The target is a YkgJ family cysteine cluster protein from a Nitrospirota bacterium, or possibly one domain of it. The site is a largely helical surface with adjoining loops, where hydrophobic side chains lie among charged ones. The binder is a nanobody, numbered sequentially along its chain. All structures and effects described here come from computation, and real binding may differ.

Target sequence: MMILDSQRDAEVDERETLSAEQIALEIKRVFEEISPLIESFTSLVCPTCMNVCCRHKHSLYDEEDRLFLNALGVGAENNLNLDPEGPCEFLKETGCVRPRWLRPFRCTWYFCEGLLKYMPEASGKRYREMVKKLNDLIELRKKLLSIKKAPL

Starting nanobody: QVQLQESGGGLVQAGGSLRLSCAASGTSSRILAMGWYRQAPGKEREFVATIYYGGSTDYADSVKGRFTISRDNAKNTVYLQMNSLKPEDTAVYYCAVFVLVGGDDGGLTLYWGQGTQVTVSS

The predicted pose of the binder on its target:
């Protein structure tokens, strides 16, 4: 694992002196942009496969999810009273009821094998755009983590 | 789990060509994209080219028309053909592989190679 904190100061700091809130707002924006791209694929595939991927254990926030939501001033509570192998509490007949930015990041990066094969065949352009936005989310989440965990 | 082996760097005169290779082992069915980044001394690592599962490509403006990315799926290997090289292309070139590791404990991970030096002399 590579730690870049000291290297970051010399060249990146002036270009990236964003507050944690500003980085979180950018993360939210990328979630909002990627959501229709992902849904353009999943809406045709997942209704007949529903409930296989959305289990309660996958609805729990990790540390980076909580840092992001907290930076927006939004609560990030995990419900630990449900069966982890049971269905996700937010999955309803029409799909997930949460906007994508409120879901754990796993809900945005996870794709079953069939979906992974389907997406680039259905649209290479939308697939490429989706992958670029996934990478953007990873990098922004790393940036937010480094700010919140940096020693003072 | 993913191991990347880069090769093909070296010293070349301006106007010359090089071909970089990067072989990925440890996973093949979950690679979302493979690509190349570069880092010149004292600068940030910058995007060069990506090839996506399914074959579409994307290039940095500074290399369009000169560099071509391609892949061999049977070998899980990505190539960067670099033509009309300029001194400004001098950098360490890093292979990057964007992988979805499946399962309940899986994740989305960008793996980096160790880099291969490209030096373009005038």
């Amino acid at each position: 694992m590579m730690i870049l904190d000291s290297q970051r100061d010399a060249e990146v700091d002036e270009r990236e002196t964003l507050s944690a809130e500003q980085i979180a707002l950018e993360i939210k924006r990328v979630f909002e942009e990627i959501s229709p791209l992902i849904e353009s694929f999943t809406s045709l595939v997942c209704p007949t496969c529903m409930n296989v991927c959305c289990r309660h254990k996958h609805s729990l926030y990790d540390e980076e999810d909580r840092l992001f939501l907290n930076a927006l001033g939004v609560g990030a509570e995990n419900n630990l009273n449900l069966d982890p192998e049971g269905p996700c509490e937010f999955l309803k007949e029409t799909g997930c009821v949460r906007p994508r930015w409120l879901r754990p990041f796993r809900c945005t990066w996870y794709f079953c094998e069939g979906l992974l094969k389907y997406m680039p065949e259905a649209s290479g352009k939308r697939y490429r755009e989706m992958v670029k936005k996934l990478n953007d989310l990873i990098e922004l989440r790393k940036k937010l983590l480094s700010i919140k965990k940096a020693p003072l | 789990q993913v191991q990347l082996q880069e090769s093909g760097g070296g010293l070349v005169q301006a106007g010359g060509s090089l071909r970089l290779s990067c072989a990925a082992s440890g996973t093949s069915s979950r690679i979302l994209a493979m690509g190349w980044y570069r880092q010149a001394p004292g600068k940030e690592r910058e995007f060069v080219a990506t090839i996506y599962y399914g074959g579409s490509t994307d290039y940095a403006d500074s290399v369009k028309g000169r560099f071509t990315i391609s892949r061999d799926n049977a070998k899980n290997t990505v190539y960067l053909q670099m033509n009309s090289l300029k001194p400004e292309d001098t950098a360490v070139y890093y292979c990057a592989v964007f992988v979805l590791v499946g399962g309940d404990d899986g994740g989305l991970t960008l793996y980096w190679g160790q880099g291969t030096q490209v030096t373009v002399s005038s």

Each candidate is made from the best design so far, called the parent, and compared with it.

The first candidate carries D58W in CDR2, and predicted binding is sharply reduced. The binder's Asp58 forms a salt bridge with the target's Lys132. Tryptophan removes the charge and adds a bulky ring, and no reliable complex emerges. Either change could be responsible.

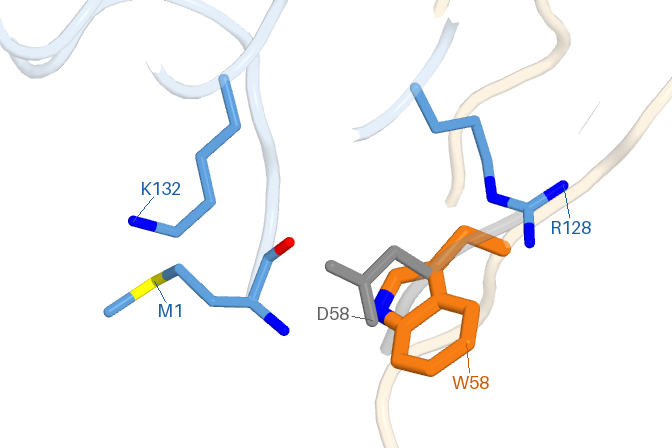
D58W beside the target's Met1, Arg128 and Lys132, with the old side chain gray, the new one orange and target residues blue. The close-ups each come from a single predicted structure, whose polar contacts are dashed; some don't hold up in repeat predictions, and the text doesn't count them.

With S56G/G103L, predicted binding is essentially unchanged. In CDR2, Ser56 only grazes the target's Gly124 and Arg128, and glycine keeps a faint touch on the latter. In CDR3, Gly103 brushes the target's Arg106, whereas leucine rests against His58, Arg106, Trp109 and Tyr110. The added contact brings no net gain, although the two edits could offset each other. The parent stays.

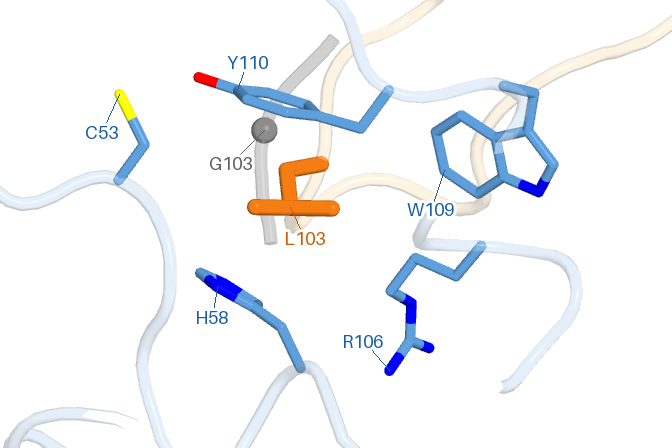
G103L among the target's His58, Arg106, Trp109 and Tyr110.

D104A, in CDR3, is predicted to diminish binding. The binder's Asp104 makes a salt bridge with the target's Lys57 and a hydrogen bond to His58. Alanine's methyl group can do neither. The nanobody shifts and position 104 forms a backbone hydrogen bond with the target's Arg106, apparently too little to compensate.

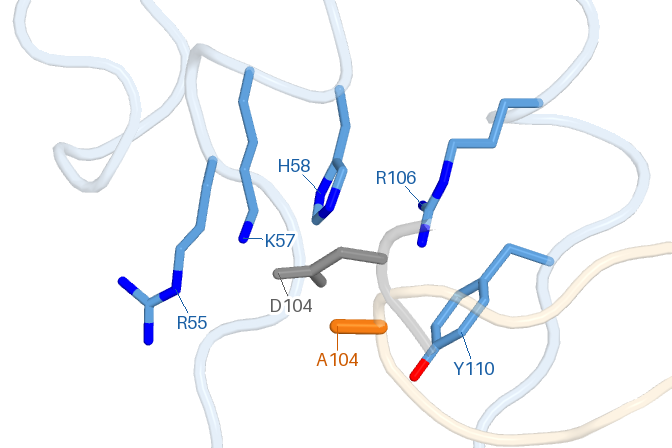
D104A near the target's Lys57, His58 and Arg106.

The G106P candidate ranks level with the parent and is set aside. Proline turns this CDR3 position's glancing contact with the target's Trp109 into close packing, but the binder's Asp104 loses its links to the target's Lys57 and His58. Proline restricts the backbone, so the loop may be trading one interaction for another.

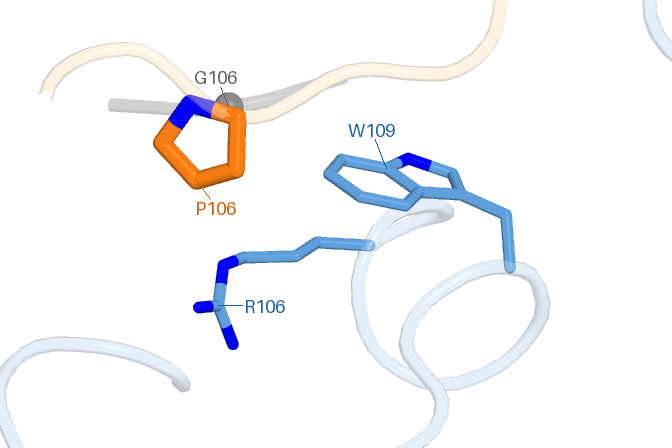
G106P with the target's Arg106 and Trp109.

After L110F, also in CDR3, computed binding holds steady. Leucine just reaches the target's Asn135, and the larger phenylalanine lies against it. A nonpolar ring on a polar amide probably offers little, and the parent keeps its leucine.

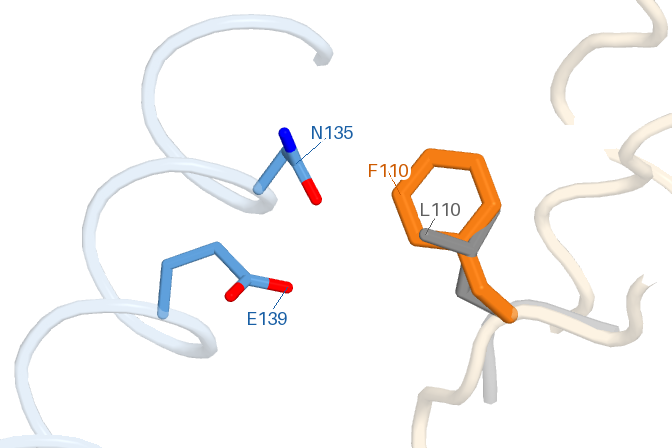
L110F next to the target's Asn135 and Glu139.

F98A sends computed binding far down. The ring of Phe98, in CDR3, covers the target's Val131, Leu134, Asn135 and Ile138, a mostly hydrophobic patch on successive helical turns. Alanine is too small to span it, and the complex can no longer be modelled with confidence. This suggests that the ring is a main anchor.

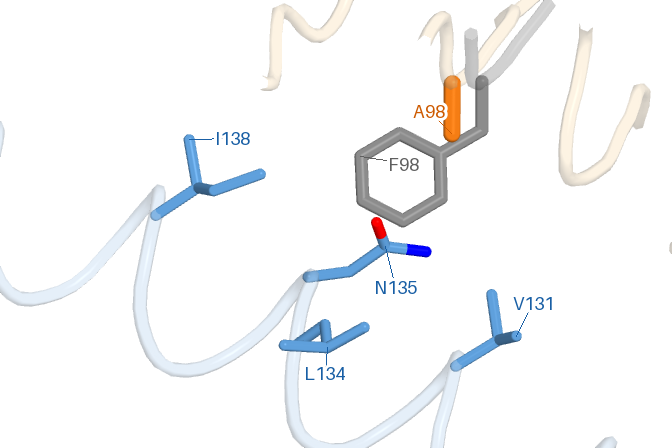
F98A facing the target's Val131, Leu134, Asn135 and Ile138.

The Y52T candidate ranks much lower than the parent. Tyr52, in CDR2, lies across the target's Tyr127, Arg128 and Val131, farther back along the same helix. Its flat ring suits both nonpolar neighbors and the long arginine side chain. Short, branched threonine presumably cannot supply that surface, and the nanobody finds no dependable placement.

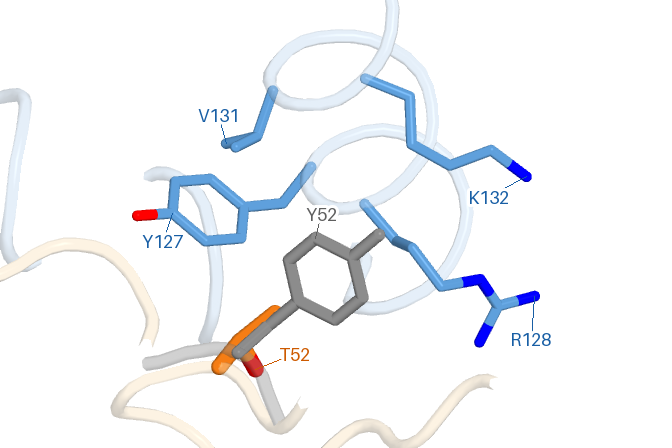
Y52T laid onto the parent's binding arrangement, with the target's Tyr127, Arg128, Val131 and Lys132.

With G102Y, predicted binding is improved. Gly102, in CDR3, has no lasting contact with the target. Tyrosine settles against the target's Tyr110, Cys112, Glu113 and Leu116 and hydrogen bonds to the backbone of Glu113. Burying a ring while satisfying a backbone polar group likely outweighs the loss of the hydrogen bond from the binder's Asp104 to the target's His58. This candidate becomes the parent.

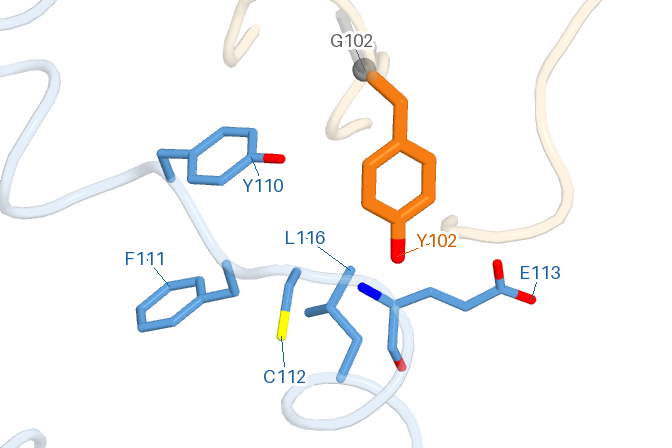
G102Y with the target's Tyr110, Phe111, Cys112, Glu113 and Leu116.

S56D is predicted to boost binding. Where serine only skims the target's Gly124 and Arg128, aspartate sits against Gly124 and forms a salt bridge with Arg128. The binder's Tyr102 loses contact with the target's Cys112, but the new charge pair probably matters more, and it is something the earlier glycine could not offer. Asp56 joins Tyr102 in the parent.

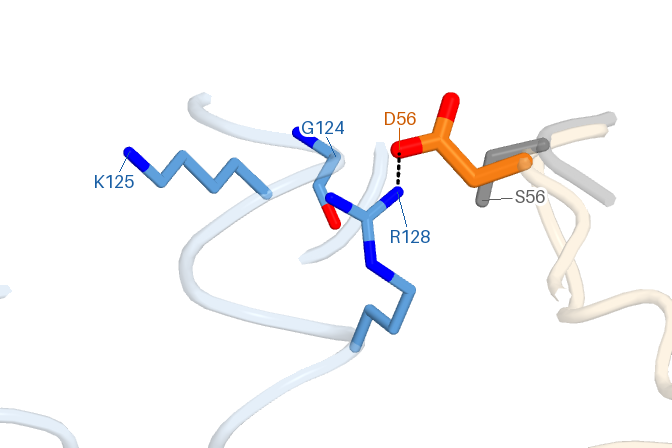
S56D alongside the target's Gly124, Lys125 and Arg128.

Under Y52I, predicted binding is greatly reduced. In this parent, Tyr52 reaches the target's Lys132 as well as Tyr127, Arg128 and Val131. Isoleucine is larger and more hydrophobic than threonine, yet it too gives no trustworthy complex. Together the two variants suggest that the position needs tyrosine's breadth and shape, beyond hydrophobicity alone.

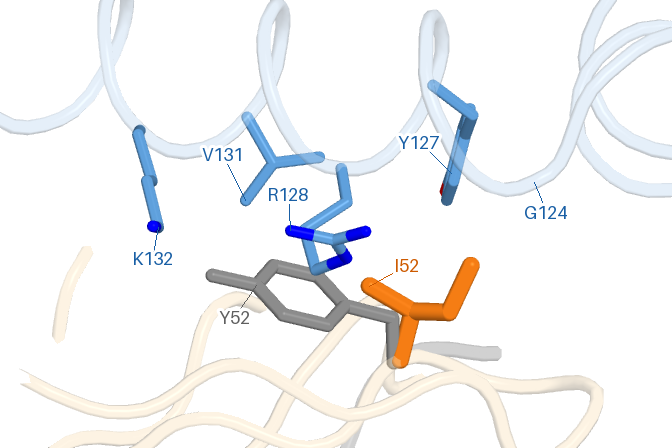
Y52I near the target's Tyr127, Arg128, Val131 and Lys132.

R30I, in CDR1, makes computed binding go down steeply. The binder's Arg30 forms a salt bridge with the target's Glu113 while lying against Leu116. Isoleucine preserves the leucine contact but gives up the charge pair. Elsewhere, the binder's Tyr52 parts from the target's Lys132, and its Leu100 from the target's Phe111. Nonpolar contact alone seems insufficient here.

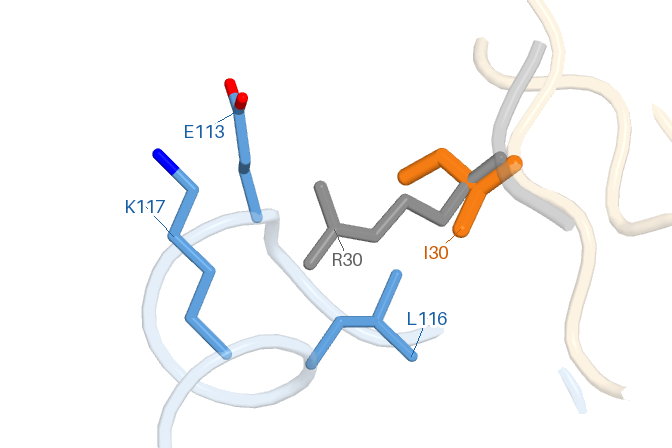
R30I with the target's Glu113, Leu116 and Lys117.

The R30D candidate ranks far lower than the parent. Aspartate replaces the arginine's bridge to the target's Glu113 with a like charge, and has little length to offer Leu116. No convincing complex is obtained, which is consistent with repulsion on top of the lost contacts.

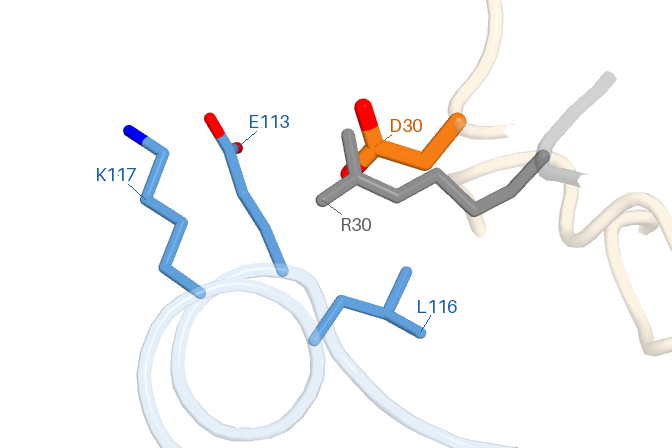
R30D beside the target's Glu113, Leu116 and Lys117.

R30E is predicted to diminish binding severely. Glutamate reaches farther than aspartate but still presents a negative charge toward the target's Glu113, and the nanobody's placement is again uncertain. All three replacements point to a need for arginine's positive charge, its reach, or both. Arg30 stays.

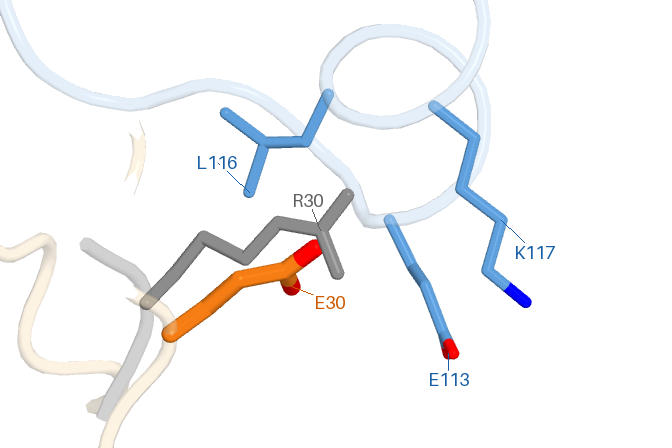
R30E facing the target's Glu113, Leu116 and Lys117.

With Y53N/T109Y, computed binding goes up. In CDR2, the smaller Asn53 meets the target's Pro120 and Tyr127, just as tyrosine does. The binder's position 109, in CDR3, has no persistent target contact as either threonine or tyrosine. These contacts do not explain the gain, and neither edit can be credited alone. Both pass into the parent.

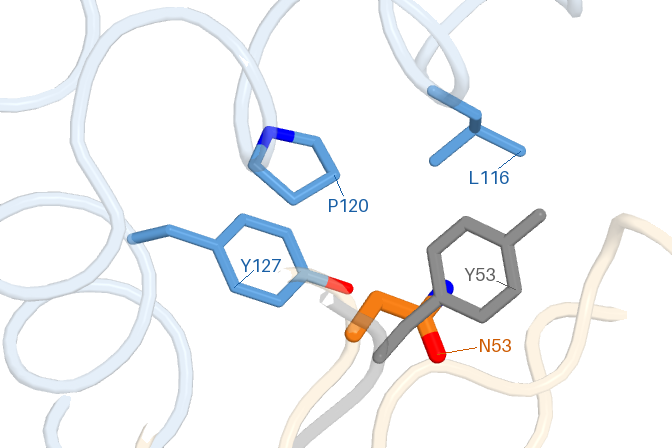
Y53N near the target's Leu116, Pro120 and Tyr127.

L110Q leaves predicted binding about where it is. In the current parent, the binder's Leu110 nestles against Met2 and Ile3 at the target's N-terminus. Polar glutamine gives up that packing and only brushes the target's Asn135 and Glu139. The leucine's contacts therefore seem dispensable, and the edit is not kept.

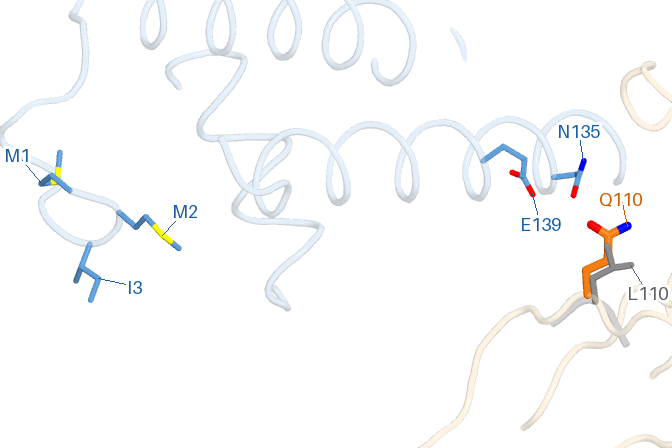
L110Q with the target's Met2, Ile3, Asn135 and Glu139.

The best design overall carries Y53N/S56D/G102Y/T109Y. It ranks far higher than the starting nanobody, and its interface is predicted with confidence.

Final nanobody: QVQLQESGGGLVQAGGSLRLSCAASGTSSRILAMGWYRQAPGKEREFVATIYNGGDTDYADSVKGRFTISRDNAKNTVYLQMNSLKPEDTAVYYCAVFVLVYGDDGGLYLYWGQGTQVTVSS

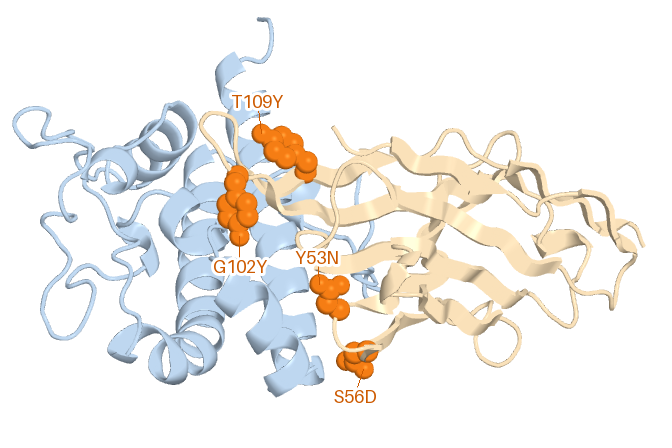
The whole final complex, with the target pale blue, the binder pale orange and side chains that differ from the start shown as orange spheres.

For this target, the predictions favor broad aromatic side chains on the helix running through Tyr127 to Ile138. The binder's Tyr52 covers the target's Tyr127, Arg128 and Val131, and its Phe98 continues over Val131, Asn135 and Ile138. Beside them, the binder's Asp56 and Asp58 answer the target's basic Arg128 and Lys132.

Near the target's Glu113, the predictions favor tyrosine at binder position 102, combining packing with backbone hydrogen bonds, and arginine at position 30. In the final model that arginine lies against the target's Glu113 and Leu116 without a salt bridge, so its value may extend beyond one charge pair. Aspartate is preferred to alanine at binder position 104 in the starting design, though it is not among the final contacts.

Other final contacts are untested by edits. The binder's Leu32 meets the target's Tyr127 and Val131, its Leu100 and Leu108 flank the target's Trp109, and its Tyr37, Thr50, Ala96 and Trp112 engage the target's N-terminus. Binder positions 53, 103, 106 and 110 appear more tolerant, and extra packing at the last three brings no evident gain. The changes to avoid, by these predictions, are shrinking the rings at 52 and 98, replacing Asp58 with a bulky neutral residue, and exchanging Arg30 for an acidic or short nonpolar side chain.